The target is ribosome-binding factor A from Clostridia.

Target sequence: MKEKREKRLEKEFRKNIYELLTSKIKNPYITEMFAITAVTVTSDLETADVYVSVFSGSEEAKQRTFEAIASSAGEVRTLLSREMRIRTVPKLNFKKDESFAYGAKIDKIIDGFTYGEHNDDN

Starting nanobody: QLQLVESGGGLVQAGGSMRLSCAASGTISFLLMGWHRQAPGKQRELVAKIFRDVPTYDDSVKGRFTISRDNTKNTVYLQMNSLKVEDTAVYYCAALSFGGDPKLYWGQGTQVTVSS

Predicted starting complex, target first:
């Protein structure tokens, strides 16, 4: 069972990695919308699995965006160390999130944005 | 809670230009930002969106409209050129966050009227 501190760290990684990829990383091949759906730090604390869901009607664009995100791991790790002021940041391993349930939730919100519908949670 | 306030709308003759602004109450650099419009009797439709540095446009406005943002001013713009009567609508700014729990934010709208 992971300690409460480790779960809090994973939540902070999820938020900060998303913000860095969207606002600081300038890779032009990150063209499609995406979310960071989960972060899990390995038990030895040396690596973190970062799960990504990419949203696009083009499978080619999805793959290109994922590869660009994954190739940014070193730069993201460096920026993350600075943003979170932690001594050691795990090595980041980006992985595709194949969770069907999370994808359906995100699709609904994207549809609300695309078609101008009000979100019930507003 | 993020607040969005549109400005810059008004009356313009066909063939003219207009720039809309959307001022946000917080940081927009990591948000999907968009402009939507709703013409009388029609459903609200997406006109343009920008994610990171990548804009996307509805086919009806490609080549005429440009979405941009200034993250230092927390402001999103819609430059509208070669305006047509069909562009007459209330224009809404929208923002969507995928960080944490996804949430969709709307502005109150600004009227654009294109006269022939």
């Amino acid at each position: 069972m992971k300690e409460k501190r480790e779960k809090r760290l994973e939540k902070e990684f999820r938020k900060n990695i998303y913000e860095l990829l969207t606002s600081k990383i300038k890779n032009p091949y990150i063209t499609e919308m995406f979310a960071i759906t989960a972060v899990t730090v390995t038990s030895d604390l040396e690596t973190a699995d970062v799960y990504v869901s990419v949203f696009s009607g083009s499978e080619e664009a999805k793959q290109r965006t994922f590869e660009a995100i994954a190739s940014s791991a070193g730069e993201v790790r460096t920026l993350l160390s600075r943003e979170m002021r932690i001594r050691t940041v795990p090595k980041l391993n980006f992985k595709k999130d194949e969770s069907f349930a999370y994808g359906a939730k995100i699709d609904k919100i994207i549809d609300g944005f695309t078609y101008g519908e009000h979100n019930d949670d507003n | 809670q993020l607040q969005l306030v549109e400005s810059g709308g008004g009356l313009v003759q066909a063939g003219g230009s207009m720039r809309l602004s959307c001022a946000a109450s917080g940081t927009i650099s990591f948000l999907l930002m968009g402009w939507h419009r709703q013409a009388p009797g029609k459903q609200r439709e997406l006109v343009a969106k920008i994610f990171r540095d990548v804009p996307t446009y509805d086919d009806s406005v490609k080549g005429r409209f440009t979405i941009s943002r200034d993250n230092t001013k927390n402001t999103v713009y819609l430059q509208m050129n070669s305006l047509k009567v069909e562009d007459t609508a209330v224009y809404y700014c929208a923002a969507l966050s995928f960080g944490g729990d996804p949430k969709l934010y709307w502005g109150q709208g600004t009227q654009v009227t294109v006269s022939s």

All structures and outcomes here are computed predictions, and none was checked by experiment.

The first candidate put Phe30Leu into CDR1 of the starting nanobody, which served as the initial template. Phe30 had rested against the target's Glu19. The candidate ranked worse. Leu30 touched target Glu19 and Thr22 and hydrogen-bonded through its backbone to Tyr18, while binder Arg52 gained a bond to the Thr22 backbone. These added contacts did not explain the decline.

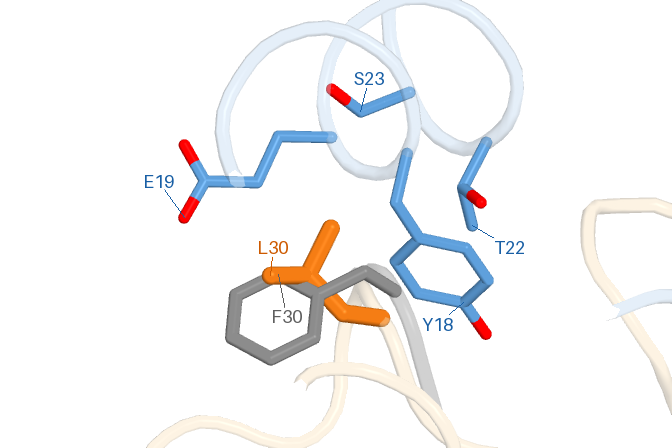
Phe30Leu beside target Tyr18, Glu19 and Thr22, with the old side chain in gray, the new one in orange and the target's residues in blue. Each close-up shows one of several predicted models, with close polar atoms joined by dashes; some don't hold up in repeat predictions, and the text doesn't count them.

Arg52Phe changed a CDR2 arginine that hydrogen-bonded to the target backbone at Leu21, Ile25, Asn27 and Ile30 and lay against Thr22 and Ile30. It was predicted to be strongly deleterious. The model could not place this nanobody reliably, so no new contacts could be read. Arginine can donate hydrogen bonds to several carbonyls where a helix runs into a loop, and the phenyl ring's inability to do so was the likely problem.

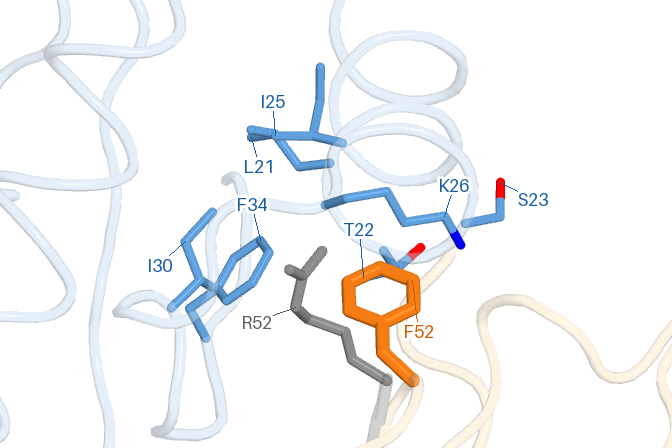
Arg52Phe, overlaid on the template's pose, near target Leu21, Thr22, Ile25 and Ile30.

Asp53Gly in CDR2 came with Gly99Tyr in CDR3. Asp53 had no consistent partner, and Gly99 only grazed target Tyr18. The pair was predicted to be neutral and was not kept. Gly53 also found no partner, while Tyr99 lay against target Lys15 and Glu19. Covering these flexible, charged side chains may have been worth little.

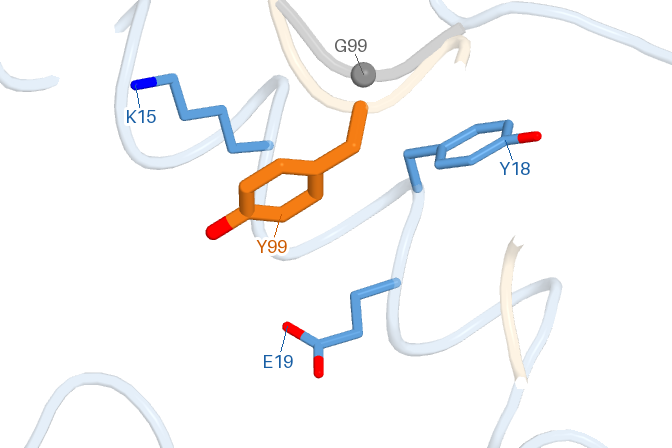
Gly99Tyr with target Lys15, Tyr18 and Glu19.

Ala94Leu enlarged a CDR3 residue that touched target Phe113. This candidate scored about level with the template, which stayed. Leu94 met the same ring, but the binder's framework His36 stopped packing against it, so one contact may simply have replaced another.

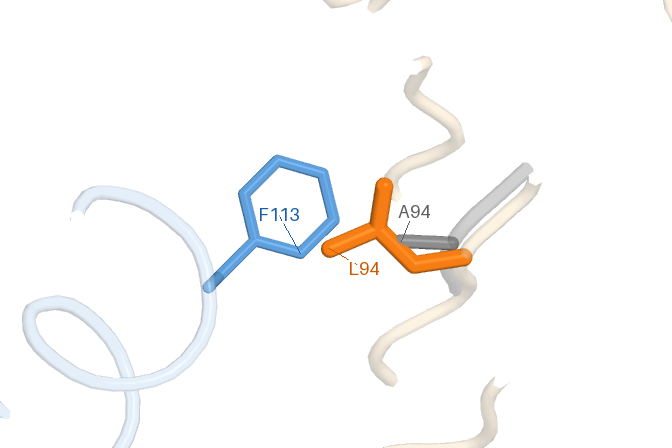
Ala94Leu next to target Phe113.

Phe98Leu altered a CDR3 residue that sat among target Tyr18, Met33, Ile106 and Ile110. It ranked better and became the template. Leu98 retained Tyr18 and Ile110, and binder Arg44, in the framework, gained packing and a hydrogen bond with target His118. A smaller, more flexible hydrophobic side chain perhaps fitted this patch more comfortably, even while touching less of it.

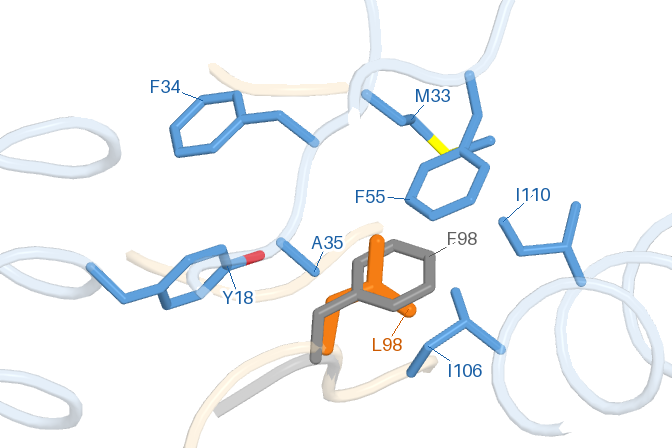
Phe98Leu among target Tyr18, Met33, Ile106 and Ile110.

Arg52Tyr replaced the arginine that bonded to the target backbone between Leu21 and Ile30. The candidate scored far below the template. Tyr52 hydrogen-bonded to the backbone of target Leu21 and Thr22 and touched both, along with Ile30 and Phe34. The bonds to Ile25, Asn27 and Ile30 were gone, however, and binder Leu98 lost target Ile110. A single hydroxyl probably could not hold the loop as the guanidinium group had.

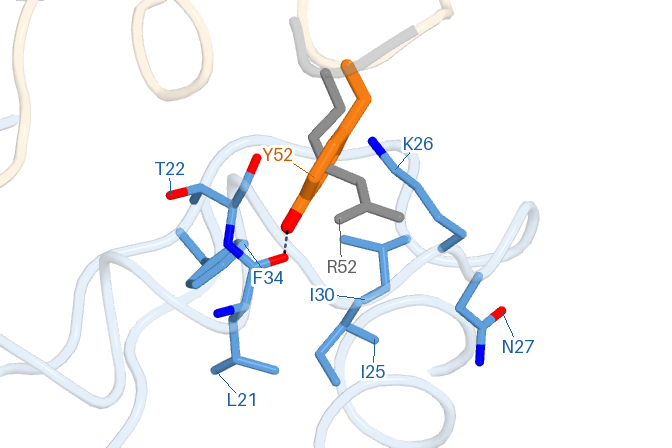
Arg52Tyr with target Leu21, Thr22, Ile25, Asn27 and Ile30.

Phe30Asn and Arg52Leu together replaced the ring on target Glu19 and that same arginine. By the model, this candidate was much less likely to bind. Asn30 touched target Thr22 and made a backbone hydrogen bond to Tyr18, while Leu52 kept only Thr22. Losing the arginine's hydrogen bonds was the likeliest cause, given the other mutations at 52, though the effect of Asn30 was not isolated.

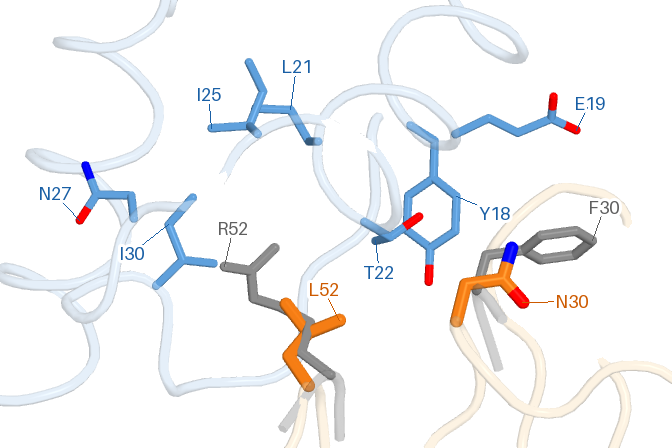
Arg52Leu and Phe30Asn near target Tyr18, Glu19, Thr22 and Ile30.

Leu32Ala shortened a CDR1 side chain lying against target Met33 and Phe113. It was predicted to stabilize the complex and joined Leu98 in the template. Ala32 still touched Phe113, and the neighboring binder Leu31 now reached target Thr22, Met33 and Phe34. A few contacts lapsed, including that of binder Phe30 with target Glu19. Removing bulk may have let CDR1 settle differently against the surface.

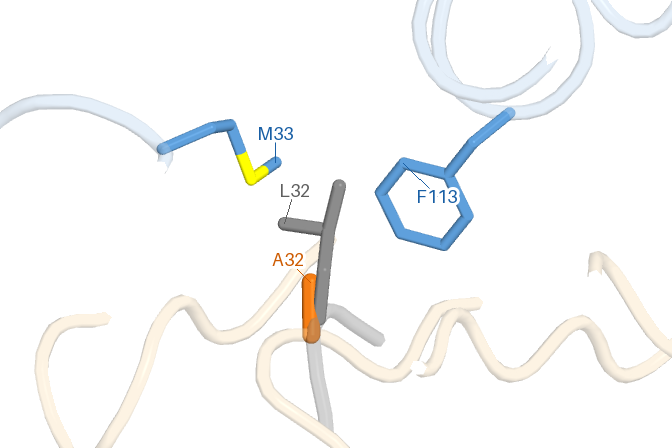
Leu32Ala with target Met33 and Phe113.

Phe51Trp and Leu98Trp were tried together. In the template, CDR2's Phe51 touched target Thr31, Glu32 and Met33, while Leu98 touched Tyr18, Ile106 and Ile110 and bonded to Tyr18 through its backbone. The pair ranked far worse. Trp51 spread onto target Thr22, Ile30 and Phe34, Trp98 gained Met33 but lost Ile110 and the hydrogen bond, and binder Leu31 lost its new contacts. The indoles may have crowded the interface, but neither could be blamed alone.

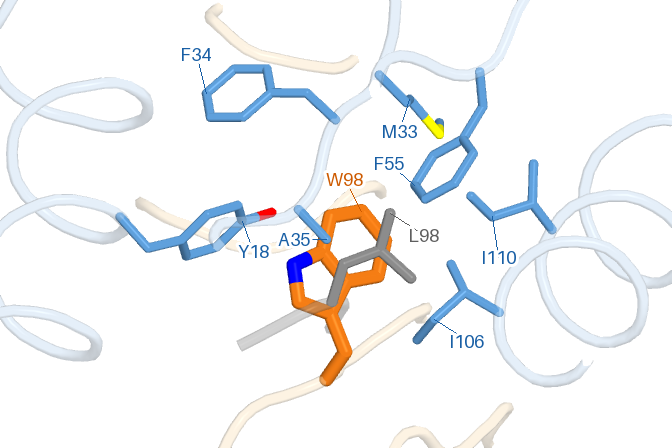
Leu98Trp among target Tyr18, Met33, Ile106 and Ile110.

The next candidate combined Phe30Ser with Pro102Val in CDR3. By now Phe30 only brushed target Thr22, and Pro102 touched Ile106. The combination was predicted to be beneficial, and both mutations entered the template. Ser30 hydrogen-bonded to target Thr22 and sat against Tyr18, bonding to it through the backbone. Val102 reached target Ile106 and Ile109, a plausible match for that nonpolar helix face. Binder Leu31 left the interface, while framework His36, Arg44 and Leu46 gained contacts with target Phe113, Glu117 and Thr114, respectively. This candidate alone could not divide the credit.

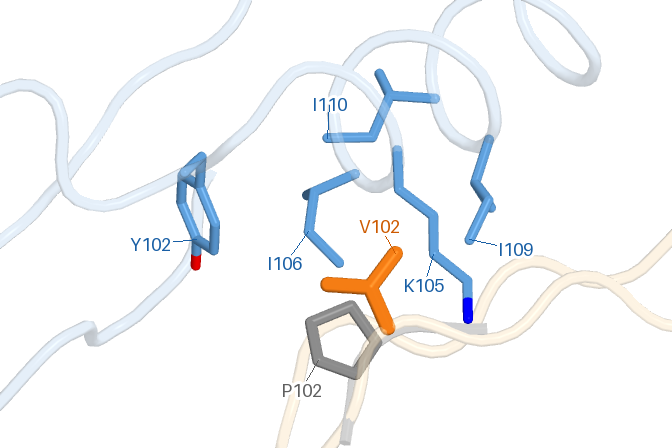
Pro102Val beside target Lys105, Ile106 and Ile109.

Ser30Phe restored the original ring in place of the serine that bonded to target Tyr18 and Thr22, leaving Val102 as it was. It scored below the template. Phe30 hardly reached Thr22, and the framework contacts just gained disappeared. Serine therefore contributed in its own right, probably through its small size and its bond to Thr22, since leucine had made the backbone bond to Tyr18 without benefit.

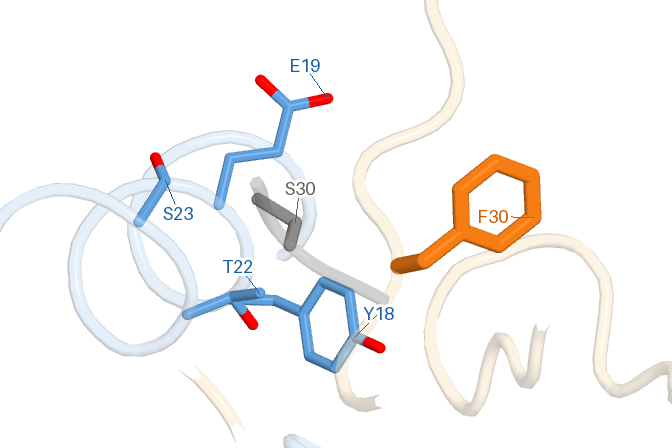
Ser30Phe with target Tyr18, Glu19 and Thr22.

Phe51Asp put a carboxylate where the ring had lain across target Thr22, Glu32, Met33 and Phe34. It was predicted to destabilize the complex severely. Asp51 made only glancing contact with Glu32 and Met33. Binder Ser30 also lost its bond to target Thr22, and Arg52 its bonds to Leu21 and Asn27. A short, negative side chain likely suited neither the nonpolar surface nor the nearby Glu32.

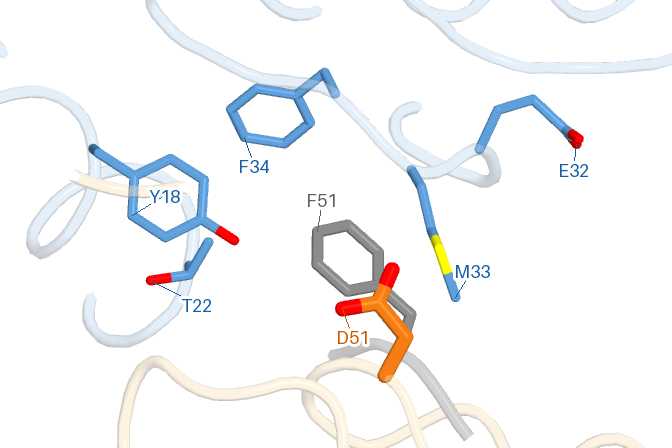
Phe51Asp facing target Thr22, Glu32, Met33 and Phe34.

Ser30Phe was then paired with Ser97His in CDR3. Ser30 bonded to target Tyr18 and Thr22, whereas Ser97 had no lasting contact. This candidate ranked far worse. His97 leaned on Tyr18, Phe30 only skimmed Tyr18 and Thr22, and the same framework contacts were lost again. The drop exceeded that for Ser30Phe alone, suggesting that histidine added a cost in this setting.

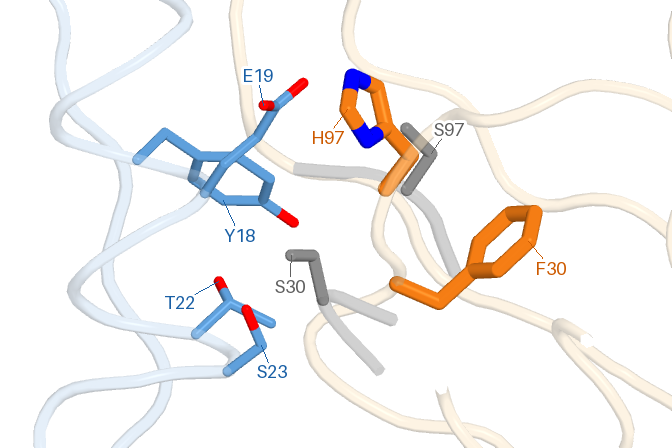
Ser30Phe and Ser97His near target Tyr18, Glu19 and Thr22.

Leu98Phe returned the starting residue to a position where leucine now touched target Tyr18, Met33, Phe55 and Ile110. The model judged the candidate less likely to bind. Phe98 kept all those partners and added Phe34 and Ala35, so the contacts alone did not explain the result. Leucine had now outranked phenylalanine in two backgrounds, possibly because the rigid ring fitted with some strain.

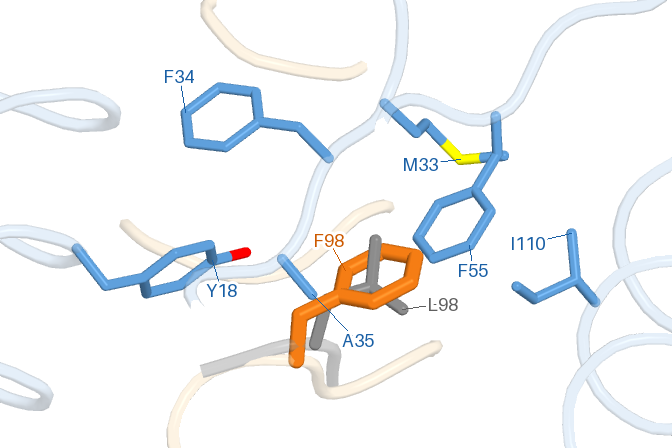
Leu98Phe among target Tyr18, Met33, Phe34, Ala35, Phe55 and Ile110.

Val54Ile lengthened a CDR2 residue resting on target Thr31. The ranking was essentially unchanged, and the template kept valine. Ile54 also touched only Thr31, so the extra carbon apparently found nothing new to cover.

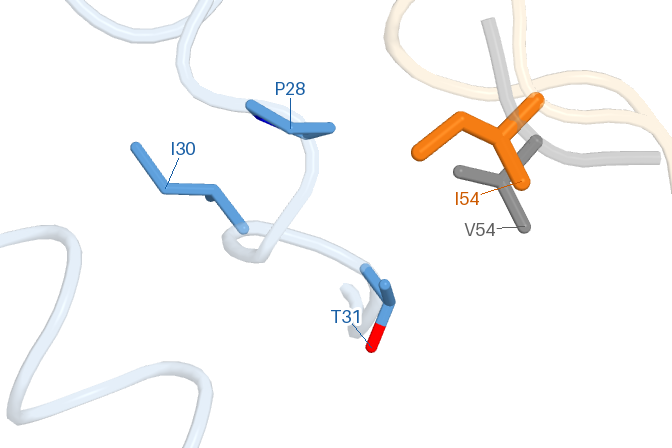
Val54Ile beside target Pro28, Ile30 and Thr31.

Phe51Leu was combined with Gly100Ala in CDR3. Phe51 covered target Thr22, Glu32, Met33 and Phe34, and Gly100 just reached Arg14. The pair was predicted to be highly deleterious. Leu51 held only Met33, and binder Ser30 lost its bond to target Thr22. Ala100 touched target Lys15, and both it and binder Gly99 made backbone hydrogen bonds to Arg14. Loss of the ring's broad coverage seemed the likelier cause, although Ala100 was never tested alone.

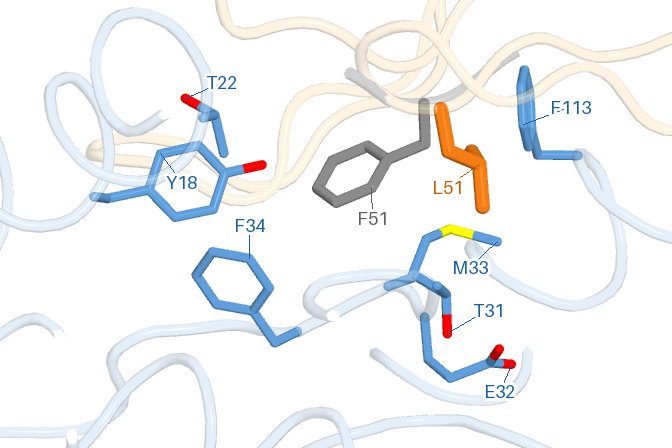
Phe51Leu with target Thr22, Glu32, Met33 and Phe34.

The best design carried Phe30Ser, Leu32Ala, Phe98Leu and Pro102Val. It ranked far better than the starting nanobody, and its interface was predicted with confidence.

Final sequence: QLQLVESGGGLVQAGGSMRLSCAASGTISSLAMGWHRQAPGKQRELVAKIFRDVPTYDDSVKGRFTISRDNTKNTVYLQMNSLKVEDTAVYYCAALSLGGDVKLYWGQGTQVTVSS

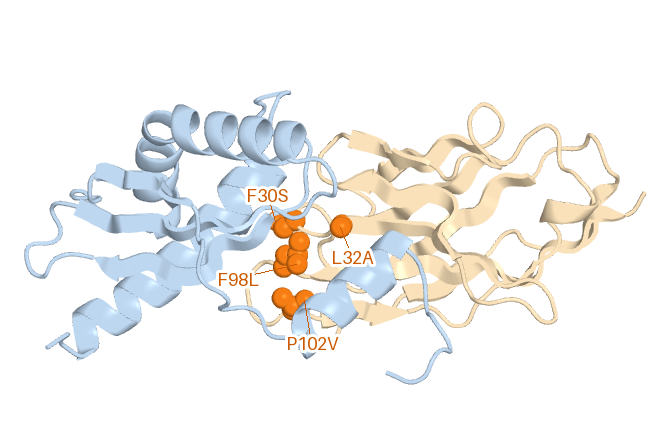
The whole final complex, with the target in pale blue, the binder in pale orange and the side chains that differ from the start as orange spheres.

Against this target, the predictions most clearly favored two CDR2 residues: arginine at 52, donating hydrogen bonds to the target backbone between Leu21 and Ile30, and phenylalanine at 51, covering target Thr22 and Glu32 to Phe34. In CDR1 they preferred small side chains, with serine at 30 bonding to target Tyr18 and Thr22, and alanine at 32. That alanine, with binder His36, Lys49, Ala94, Leu96 and Leu104, surrounded target Phe113. In CDR3 they favored a medium-sized aliphatic residue, leucine, at 98. Valine at 102 matched target Ile106 and Ile109, though its own contribution was not isolated.

The predictions argued against replacing binder Arg52 or Phe51, since every candidate that did so ranked far worse, and against aromatic bulk at 30 or 98. Larger side chains at 54, 94 and 99 (the last tested only in a pair) brought no predicted gain, and touching more of the target did not by itself make a design rank better.